# Side-chain changes in a minibinder against a DUF4258 protein

The target was a DUF4258 domain-containing protein from unclassified Candidatus Micrarchaeota, and the sequence used may represent a single domain of it.

Target sequence: MEYPFPKWLGKPVLFSRHASEEALNDNIPAAKILETLEEGVETKEKRRKGVLELVKGFKDEVLKVVVADRGDCWLVVTVIRFKR

The binding site combined helices, a short strand and loops, offering both hydrophobic side chains and exposed backbone groups. The binder had 89 residues and met this surface mainly through its third helix.

Starting binder sequence: QKNEKLLEKIRRILEKILKGLKKKKKGKDFIQEIKELIKELKKLLKELGKKGGSEDDEELIHELMQEIFQVEIMIHRVEKRKKKEKKKQ

The predicted pose of the binder on its target:
């Protein structure tokens, strides 16, 4: 039984192998990643077409999520956690 | 290279999660149980990544993390809905 992939901006959100490893190793739950996409602030650095960086502050950390537009999905490329 | 005991533990925990989800329980005790099972599953996946090194193990970790992500999001949405219901009271 499969659960539907979460959607953001009309397309499903998938995780790259690298982002999955980062989330696993740093114990970052997917809910925080999705929250950062939905409620975060887009950074001003826009060096690449189709790539977005969103940042959201949490009590003990700041989370940055980098996503790439793959046409039929948003692919989470990396998740970076900054501890305070 | 062969992590049969570790893989069997992973399979058992995954089965527990899937069985629980099929029962569609939504109580606080159920949600906490699933969270603990995910925590244990992530621990085992970390161990597999350290001891493994086979391409099959890395692909399994990736596949299972996608499943775990979906379950975590489902739980988050259930918890969010319950918070809304309590604020109305």
């Amino acid at each position: 039984m499969e659960y539907p992939f979460p959607k953001w901006l009309g397309k499903p959100v998938l995780f790259s192998r690298h982002a999955s490893e980062e989330a696993l190793n740093d114990n970052i739950p997917a809910a925080k990643i999705l929250e950062t996409l939905e409620e975060g602030v887009e950074t001003k650095e826009k060096r690449r077409k189709g790539v977005l960086e969103l940042v959201k502050g949490f009590k003990d950390e700041v989370l940055k999520v980098v996503v790439a537009d793959r046409g039929d999905c948003w692919l989470v490329v990396t998740v970076i956690r900054f501890k305070r | 290279q062969k992590n049969e005991k570790l893989l069997e533990k992973i399979r058992r925990i995954l089965e527990k999660i899937l069985k629980g989800l099929k029962k569609k329980k939504k109580g606080k005790d159920f949600i906490q149980e699933i969270k603990e099972l995910i925590k244990e599953l992530k621990k085992l996946l970390k161990e597999l990544g350290k001891k493994g090194g086979s391409e099959d193990d890395e692909e399994l970790i990736h596949e299972l993390m996608q499943e775990i992500f979906q379950v975590e999001i489902m739980i988050h949405r259930v918890e969010k809905r319950k918070k809304k219901e309590k604020k109305k009271q």

Binder helix 3 ran from target Arg17 across target Phe15 toward target Ala30 and Leu34. Helix 2 lay beside target Leu24, and helix 1 reached target Tyr3. All structures and binding outcomes described here were computed rather than measured. Each mutation was made in the working design, meaning the best binder up to that point.

## 1. K25P

Once K25P was introduced, the binder was predicted to be neither tighter nor weaker. Binder Lys25 sat in a loop and had no lasting contact with the target, nor did the proline. Elsewhere, binder Gln70 gained a hydrogen bond to the backbone of target Tyr3, while binder Leu21 lost its contact with that tyrosine. Proline restricts the backbone, but any stiffening of this loop brought no evident benefit, and the starting sequence remained the working design.

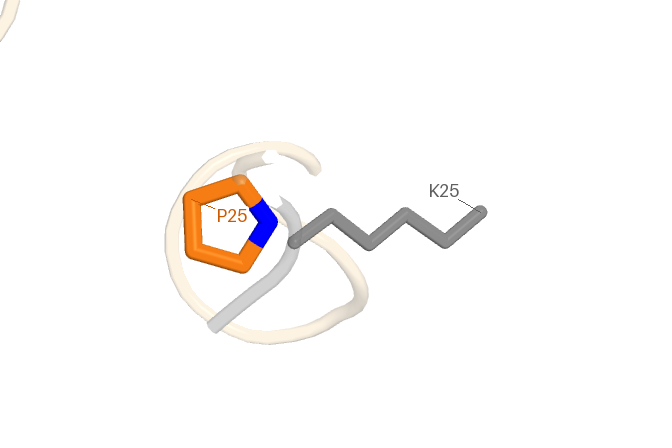
The K25P site, with the old side chain in gray and the new one in orange; target residues, blue in the close-ups, are too distant to appear here. Throughout, dashed lines are the polar contacts of just the one model drawn; some don't hold up in repeat predictions, and the text doesn't count them.

## 2. L21I

Carrying L21I, the binder formed a modelled interaction that matched that of the working design. Binder Leu21, in helix 1, had rested against target Tyr3, whereas isoleucine only grazed it. Isoleucine is similarly hydrophobic but branches nearer the backbone, which changes its reach. Loosening this contact seemed to cost little, and leucine was retained.

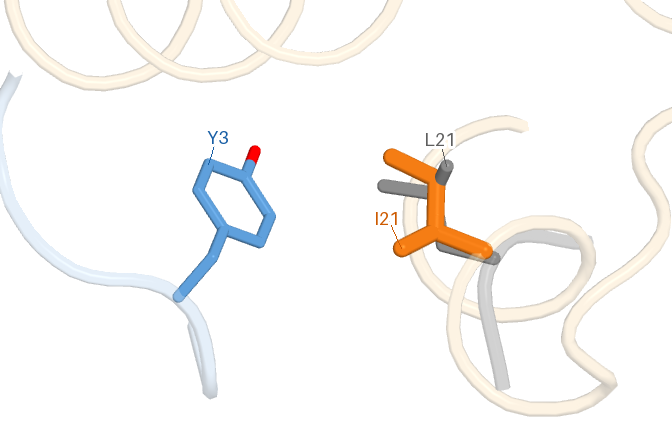
The L21I mutation beside target Tyr3.

## 3. L21E

The L21E variant's predicted binding paralleled that of the working design. Like leucine, glutamate lay against target Tyr3, plausibly because its methylene groups can meet a ring while its charge stays in water. Together with design 2, this suggested that binder position 21 tolerated quite different chemistries. The mutation was not kept.

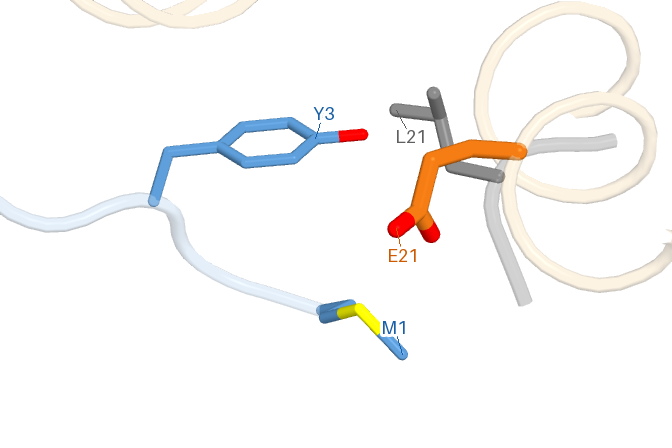
The L21E mutation with target Met1 and Tyr3.

## 4. E72Y

Compared with the working design, E72Y produced far looser predicted binding. Binder Glu72, in helix 3, had lain against target Pro29 and hydrogen-bonded to the backbone of target Ala30. A carboxylate is well suited to accepting a bond from an exposed amide at the start of a helix, and a bulky phenol may have been unable to take its place. The variant could not be placed reliably on the target, so this explanation rested on the old contacts alone. Glutamate stayed.

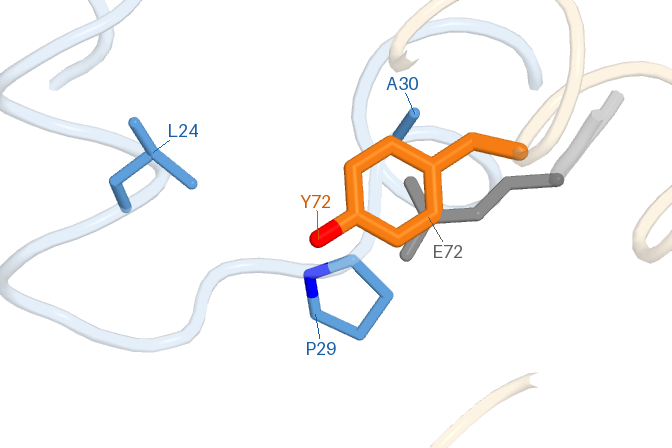
The E72Y mutation with target Leu24, Pro29 and Ala30.

## 5. K46Q

Computed binding after K46Q was on par with that of the working design. Binder Lys46, in helix 2, had touched target Leu24 and Asn25 and hydrogen-bonded to target Asn27. Glutamine gave up Asn25 but preserved the other interactions and added a hydrogen bond to the Leu24 backbone. A long polar side chain apparently sufficed without the positive charge, although the working design kept its lysine.

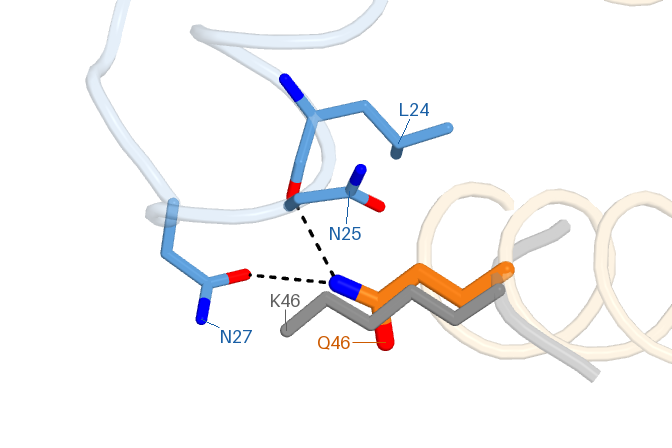
The K46Q mutation near target Leu24, Asn25 and Asn27.

## 6. F69M

For F69M, the prediction was essentially no change in binding. Binder Phe69, in the middle of the helix 3 interface, had nestled among target Phe15, Ser20, Ala23 and Ala30, and the flexible, hydrophobic methionine reached the same residues. Contacts also appeared from binder Glu72, Ile73 and Arg77 to target Ala30, Phe15 and Pro6, respectively. These additions brought no predicted advantage, so Phe69 remained.

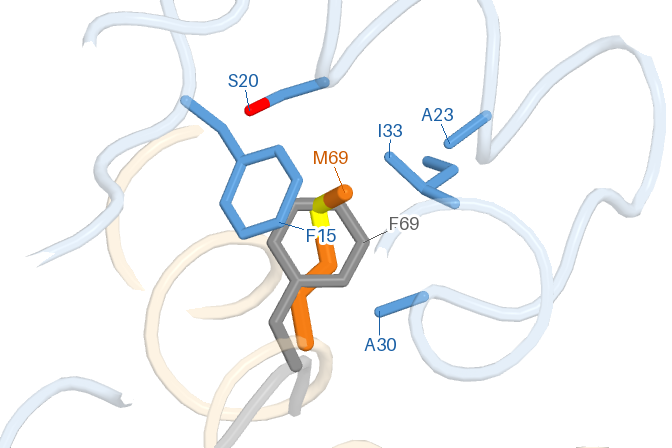
The F69M mutation among target Phe15, Ser20, Ala23, Ala30 and Ile33.

## 7. K46G

With K46G introduced, the binder became weaker in the prediction. Glycine made only a glancing contact with target Leu24 and lost lysine's interactions with target Asn25 and Asn27. Since glutamine had done without both the charge and Asn25, the likelier causes were the missing Asn27 hydrogen bond and the reduced cover over Leu24. Glycine may also have destabilized binder helix 2. The mutation was discarded.

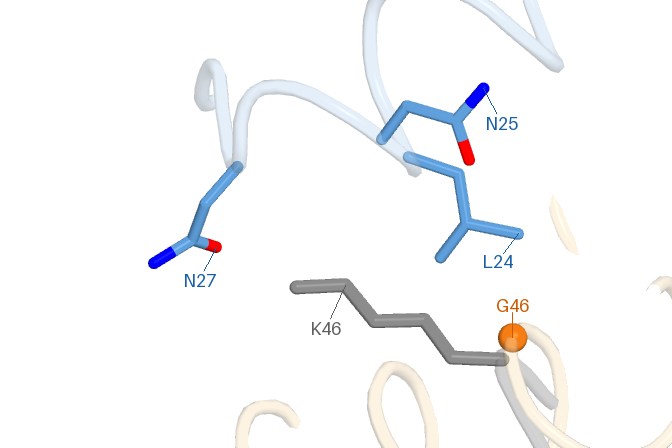
The K46G mutation near target Leu24, Asn25 and Asn27.

## 8. E72P

Carrying E72P, the binder was expected to interact far more weakly than the working design. No trustworthy bound arrangement emerged, leaving the new contacts unknown. Proline's side chain cannot reproduce glutamate's hydrogen bond to the backbone of target Ala30, and it may also have distorted binder helix 3. That both tyrosine and proline fared so poorly pointed to the bond as a shared loss, though each could have added steric problems of its own. Glu72 was again retained.

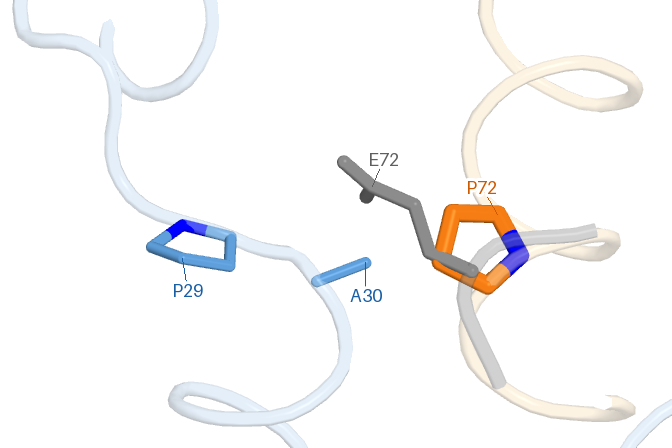
The E72P mutation beside target Pro29 and Ala30.

## 9. M65L

The M65L variant outperformed the working design in predicted binding. Binder Met65, in helix 3, had contacted target Leu24, and leucine kept that contact while also meeting target Ser20. Leucine favors helices and has less conformational freedom to lose than methionine, so it may have fitted this face of the target helix at lower cost. The gain came even though binder Leu21 parted from target Tyr3 and binder Leu45 from target Leu24. M65L entered the working design.

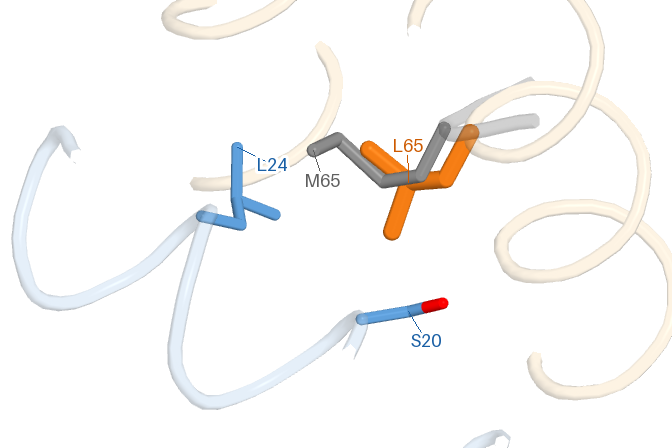
The M65L mutation with target Ser20 and Leu24.

## 10. F69A

Relative to the new working design, F69A produced equivalent modelled binding. Alanine still touched target Phe15 but no longer reached target Ser20, Ala23 or Ala30. Binder Gln66 also lost its hydrogen bond to target Ser20, while binder Leu18 and Glu67 picked up target Met1. Removing a central aromatic ring is usually costly, and the contacts did not clearly explain this tolerance. The mutation was not adopted.

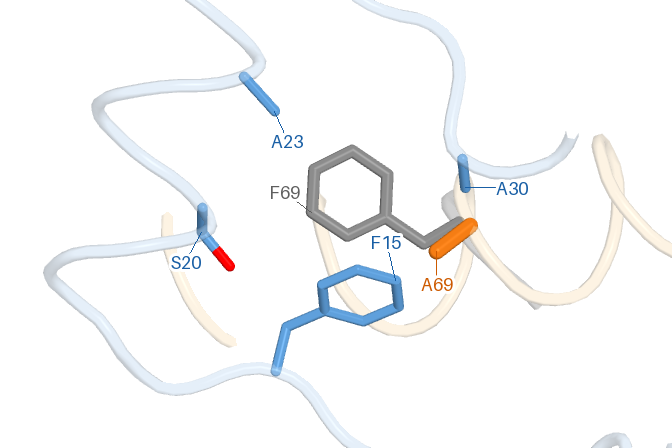
The F69A mutation among target Phe15, Ser20, Ala23 and Ala30.

## 11. E59Q

After E59Q, predicted binding was level with that of the working design. There, binder Glu59 in helix 3 had formed a salt bridge with target Arg17, which glutamine converted to a hydrogen bond. Surface salt bridges compete with water, so a neutral partner may have served about as well. Glu59 was kept.

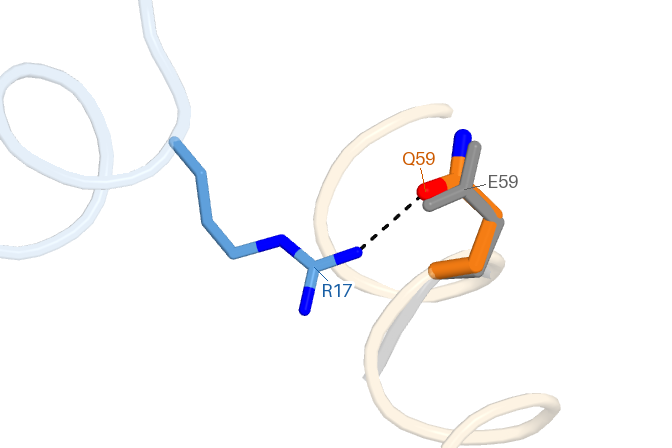
The E59Q mutation beside target Arg17.

## 12. E67D

The computed verdict on E67D was that binding stayed about the same. Binder Glu67, in helix 3, had merely brushed target Tyr3, while the shorter aspartate lay against target Met1, as did binder Leu18. The charge was conserved, and shifting contacts along the target's N-terminal loop seemed to matter little. The working design was unchanged.

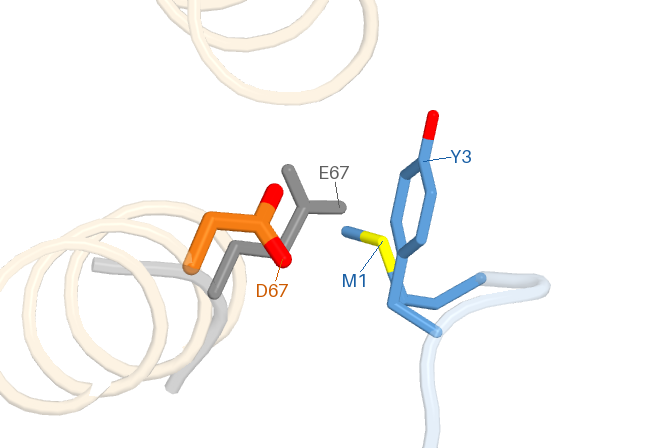
The E67D mutation with target Met1 and Tyr3.

## 13. K22I

Once K22I was in place, the modelled binder was neither tighter nor weaker. Neither lysine nor isoleucine at this helix 1 position held a persistent contact with the target. A hydrophobic side chain generally helps binding when it is buried against a partner, and this one apparently found none. Binder Lys22 stayed.

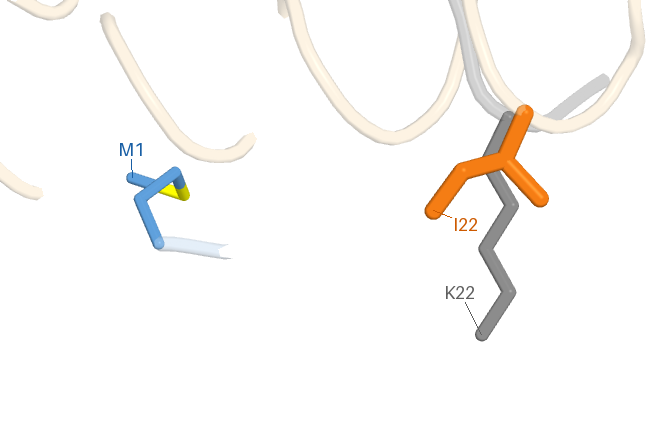
The K22I mutation with target Met1.

## 14. H76Y

Carrying H76Y, the binder formed a stronger predicted interaction than the working design. Binder His76, late in helix 3, had contacted only target Ala31. Tyrosine kept that contact, extended over target Leu34 and Glu35, and hydrogen-bonded to target Glu38. Its larger ring and terminal hydroxyl plausibly suited a helix bearing nonpolar and acidic residues side by side.

Meanwhile, binder Glu58 lost its salt bridge to target Arg17, binder His62 its contact with target Ser16, and binder Gln66 its bond to the backbone of target Phe15. Binder Leu21 regained target Tyr3. H76Y joined M65L in the working design.

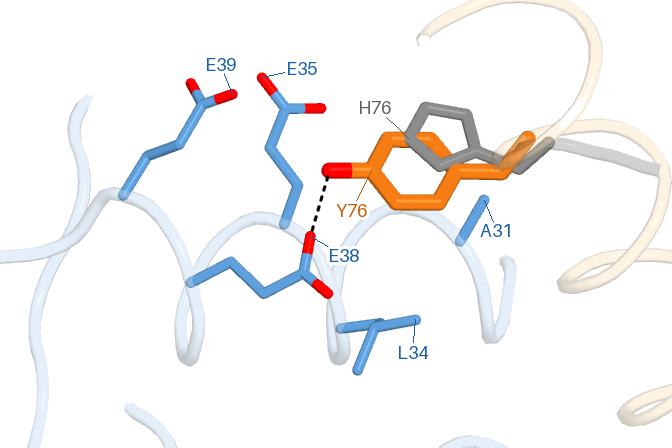
The H76Y mutation with target Ala31, Leu34, Glu35, Glu38 and Glu39.

## 15. R77H

The R77H variant's computed binding paralleled that of the working design. Binder Arg77, in helix 3, had touched target Pro6, hydrogen-bonded to the backbone of target Lys7 and formed a salt bridge with target Glu38. Histidine retained only Pro6, and binder Ile73 lost target Ala30. Gains elsewhere may have compensated: binder Gln66 settled against target Phe15 and bonded to its backbone, while binder Gln70 bonded to the backbone of target Val13. Arginine was retained.

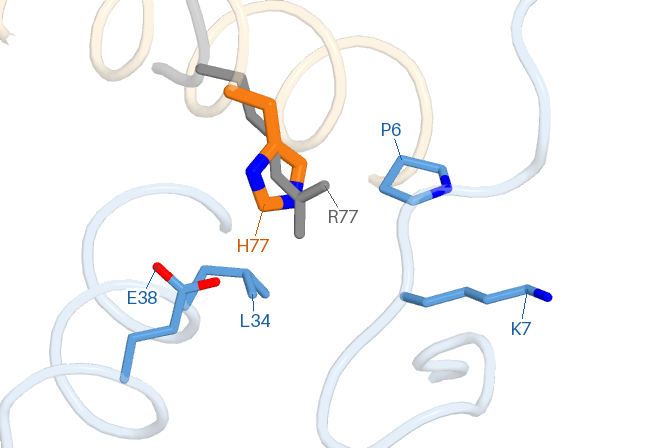
The R77H mutation with target Pro6, Lys7, Leu34 and Glu38.

## 16. I73M

Compared with the working design, I73M produced tighter predicted binding. Binder Ile73, in helix 3, had occupied a hydrophobic patch formed by target Pro6, Phe15, Ala30 and Leu34. Methionine met all of these and also target Val13, suggesting that its longer, unbranched chain filled the space more completely.

Binder His62 recovered target Ser16, and binder Gln66 recovered its contact and backbone bond with target Phe15 while releasing target Ser20. Binder Tyr76 lost its hydrogen bond to target Glu38, so tyrosine's benefit may not have depended on that bond. I73M was carried forward.

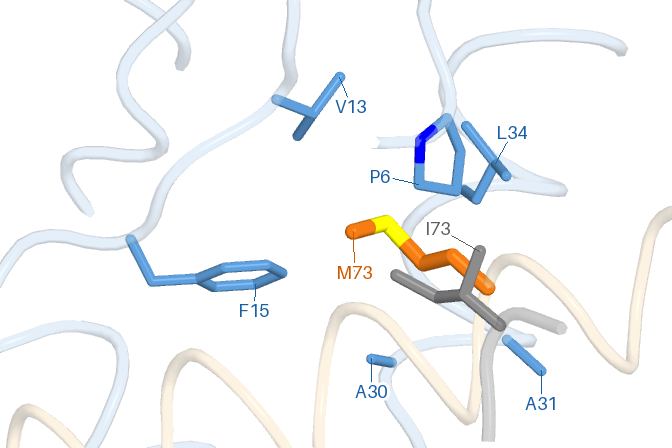
The I73M mutation among target Pro6, Val13, Phe15, Ala30, Ala31 and Leu34.

## 17. K24R

Binding after K24R was predicted to be on par with that of the working design. Binder position 24 lay in a loop, where neither side chain engaged the target consistently. Exchanging one positive residue for another away from the interface offered little to gain or lose, and lysine stayed.

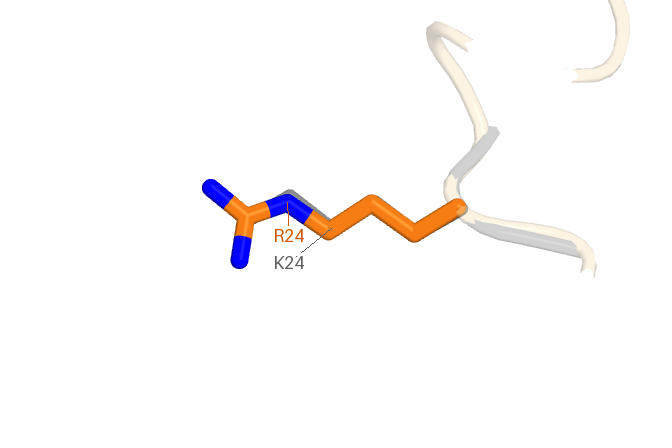
The K24R mutation, with no target residue near enough to be drawn.

## 18. H62F

For H62F, the prediction was no appreciable effect on binding. Binder His62, in helix 3, had rested on target Ser16 and Arg17, whereas phenylalanine met Arg17 and Ser20. Binder Gln66 regained its hydrogen bond to target Ser20 but no longer lay snugly against target Phe15, and binder Glu55 lost a salt bridge to target Arg17. This polar part of the site seemed to offer no net reward for a more hydrophobic ring, and histidine was kept.

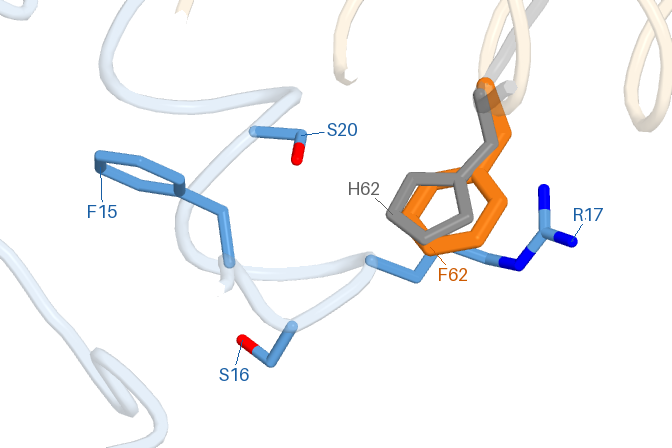
The H62F mutation with target Phe15, Ser16, Arg17 and Ser20.

## The final design and the target's preferences

The best binder was design 16, which combined M65L/I73M/H76Y. It was predicted to bind far better than the starting sequence, and its interface was modelled with confidence.

Final binder sequence: QKNEKLLEKIRRILEKILKGLKKKKKGKDFIQEIKELIKELKKLLKELGKKGGSEDDEELIHELLQEIFQVEMMIYRVEKRKKKEKKKQ

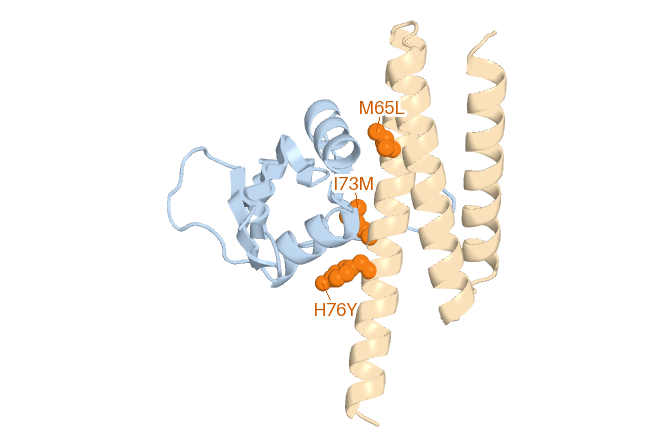
The final complex, with the target in pale blue, the binder in pale orange and the side chains that differ from the start as orange spheres.

The predictions favored a close fit along binder helix 3: leucine at 65 against target Ser20 and Leu24, a long hydrophobic methionine at 73 reaching target Val13 and Phe15, and tyrosine at 76 across target Ala31, Leu34 and Glu35. They also favored keeping binder Glu72, bonded to the backbone of target Ala30, and a long polar residue at binder position 46, either lysine or glutamine, able to cover target Leu24 and bond to target Asn27.

The changes to avoid, according to the predictions, were tyrosine or proline at binder position 72 and glycine at 46. Binder positions 21, 59, 62, 67, 69 and 77 accepted the substitutions tried without improving, as did 22, 24 and 25, which lay off the interface. Phe69 and Arg77 of the binder showed that a residue could make extensive contacts and still be replaced at little predicted cost.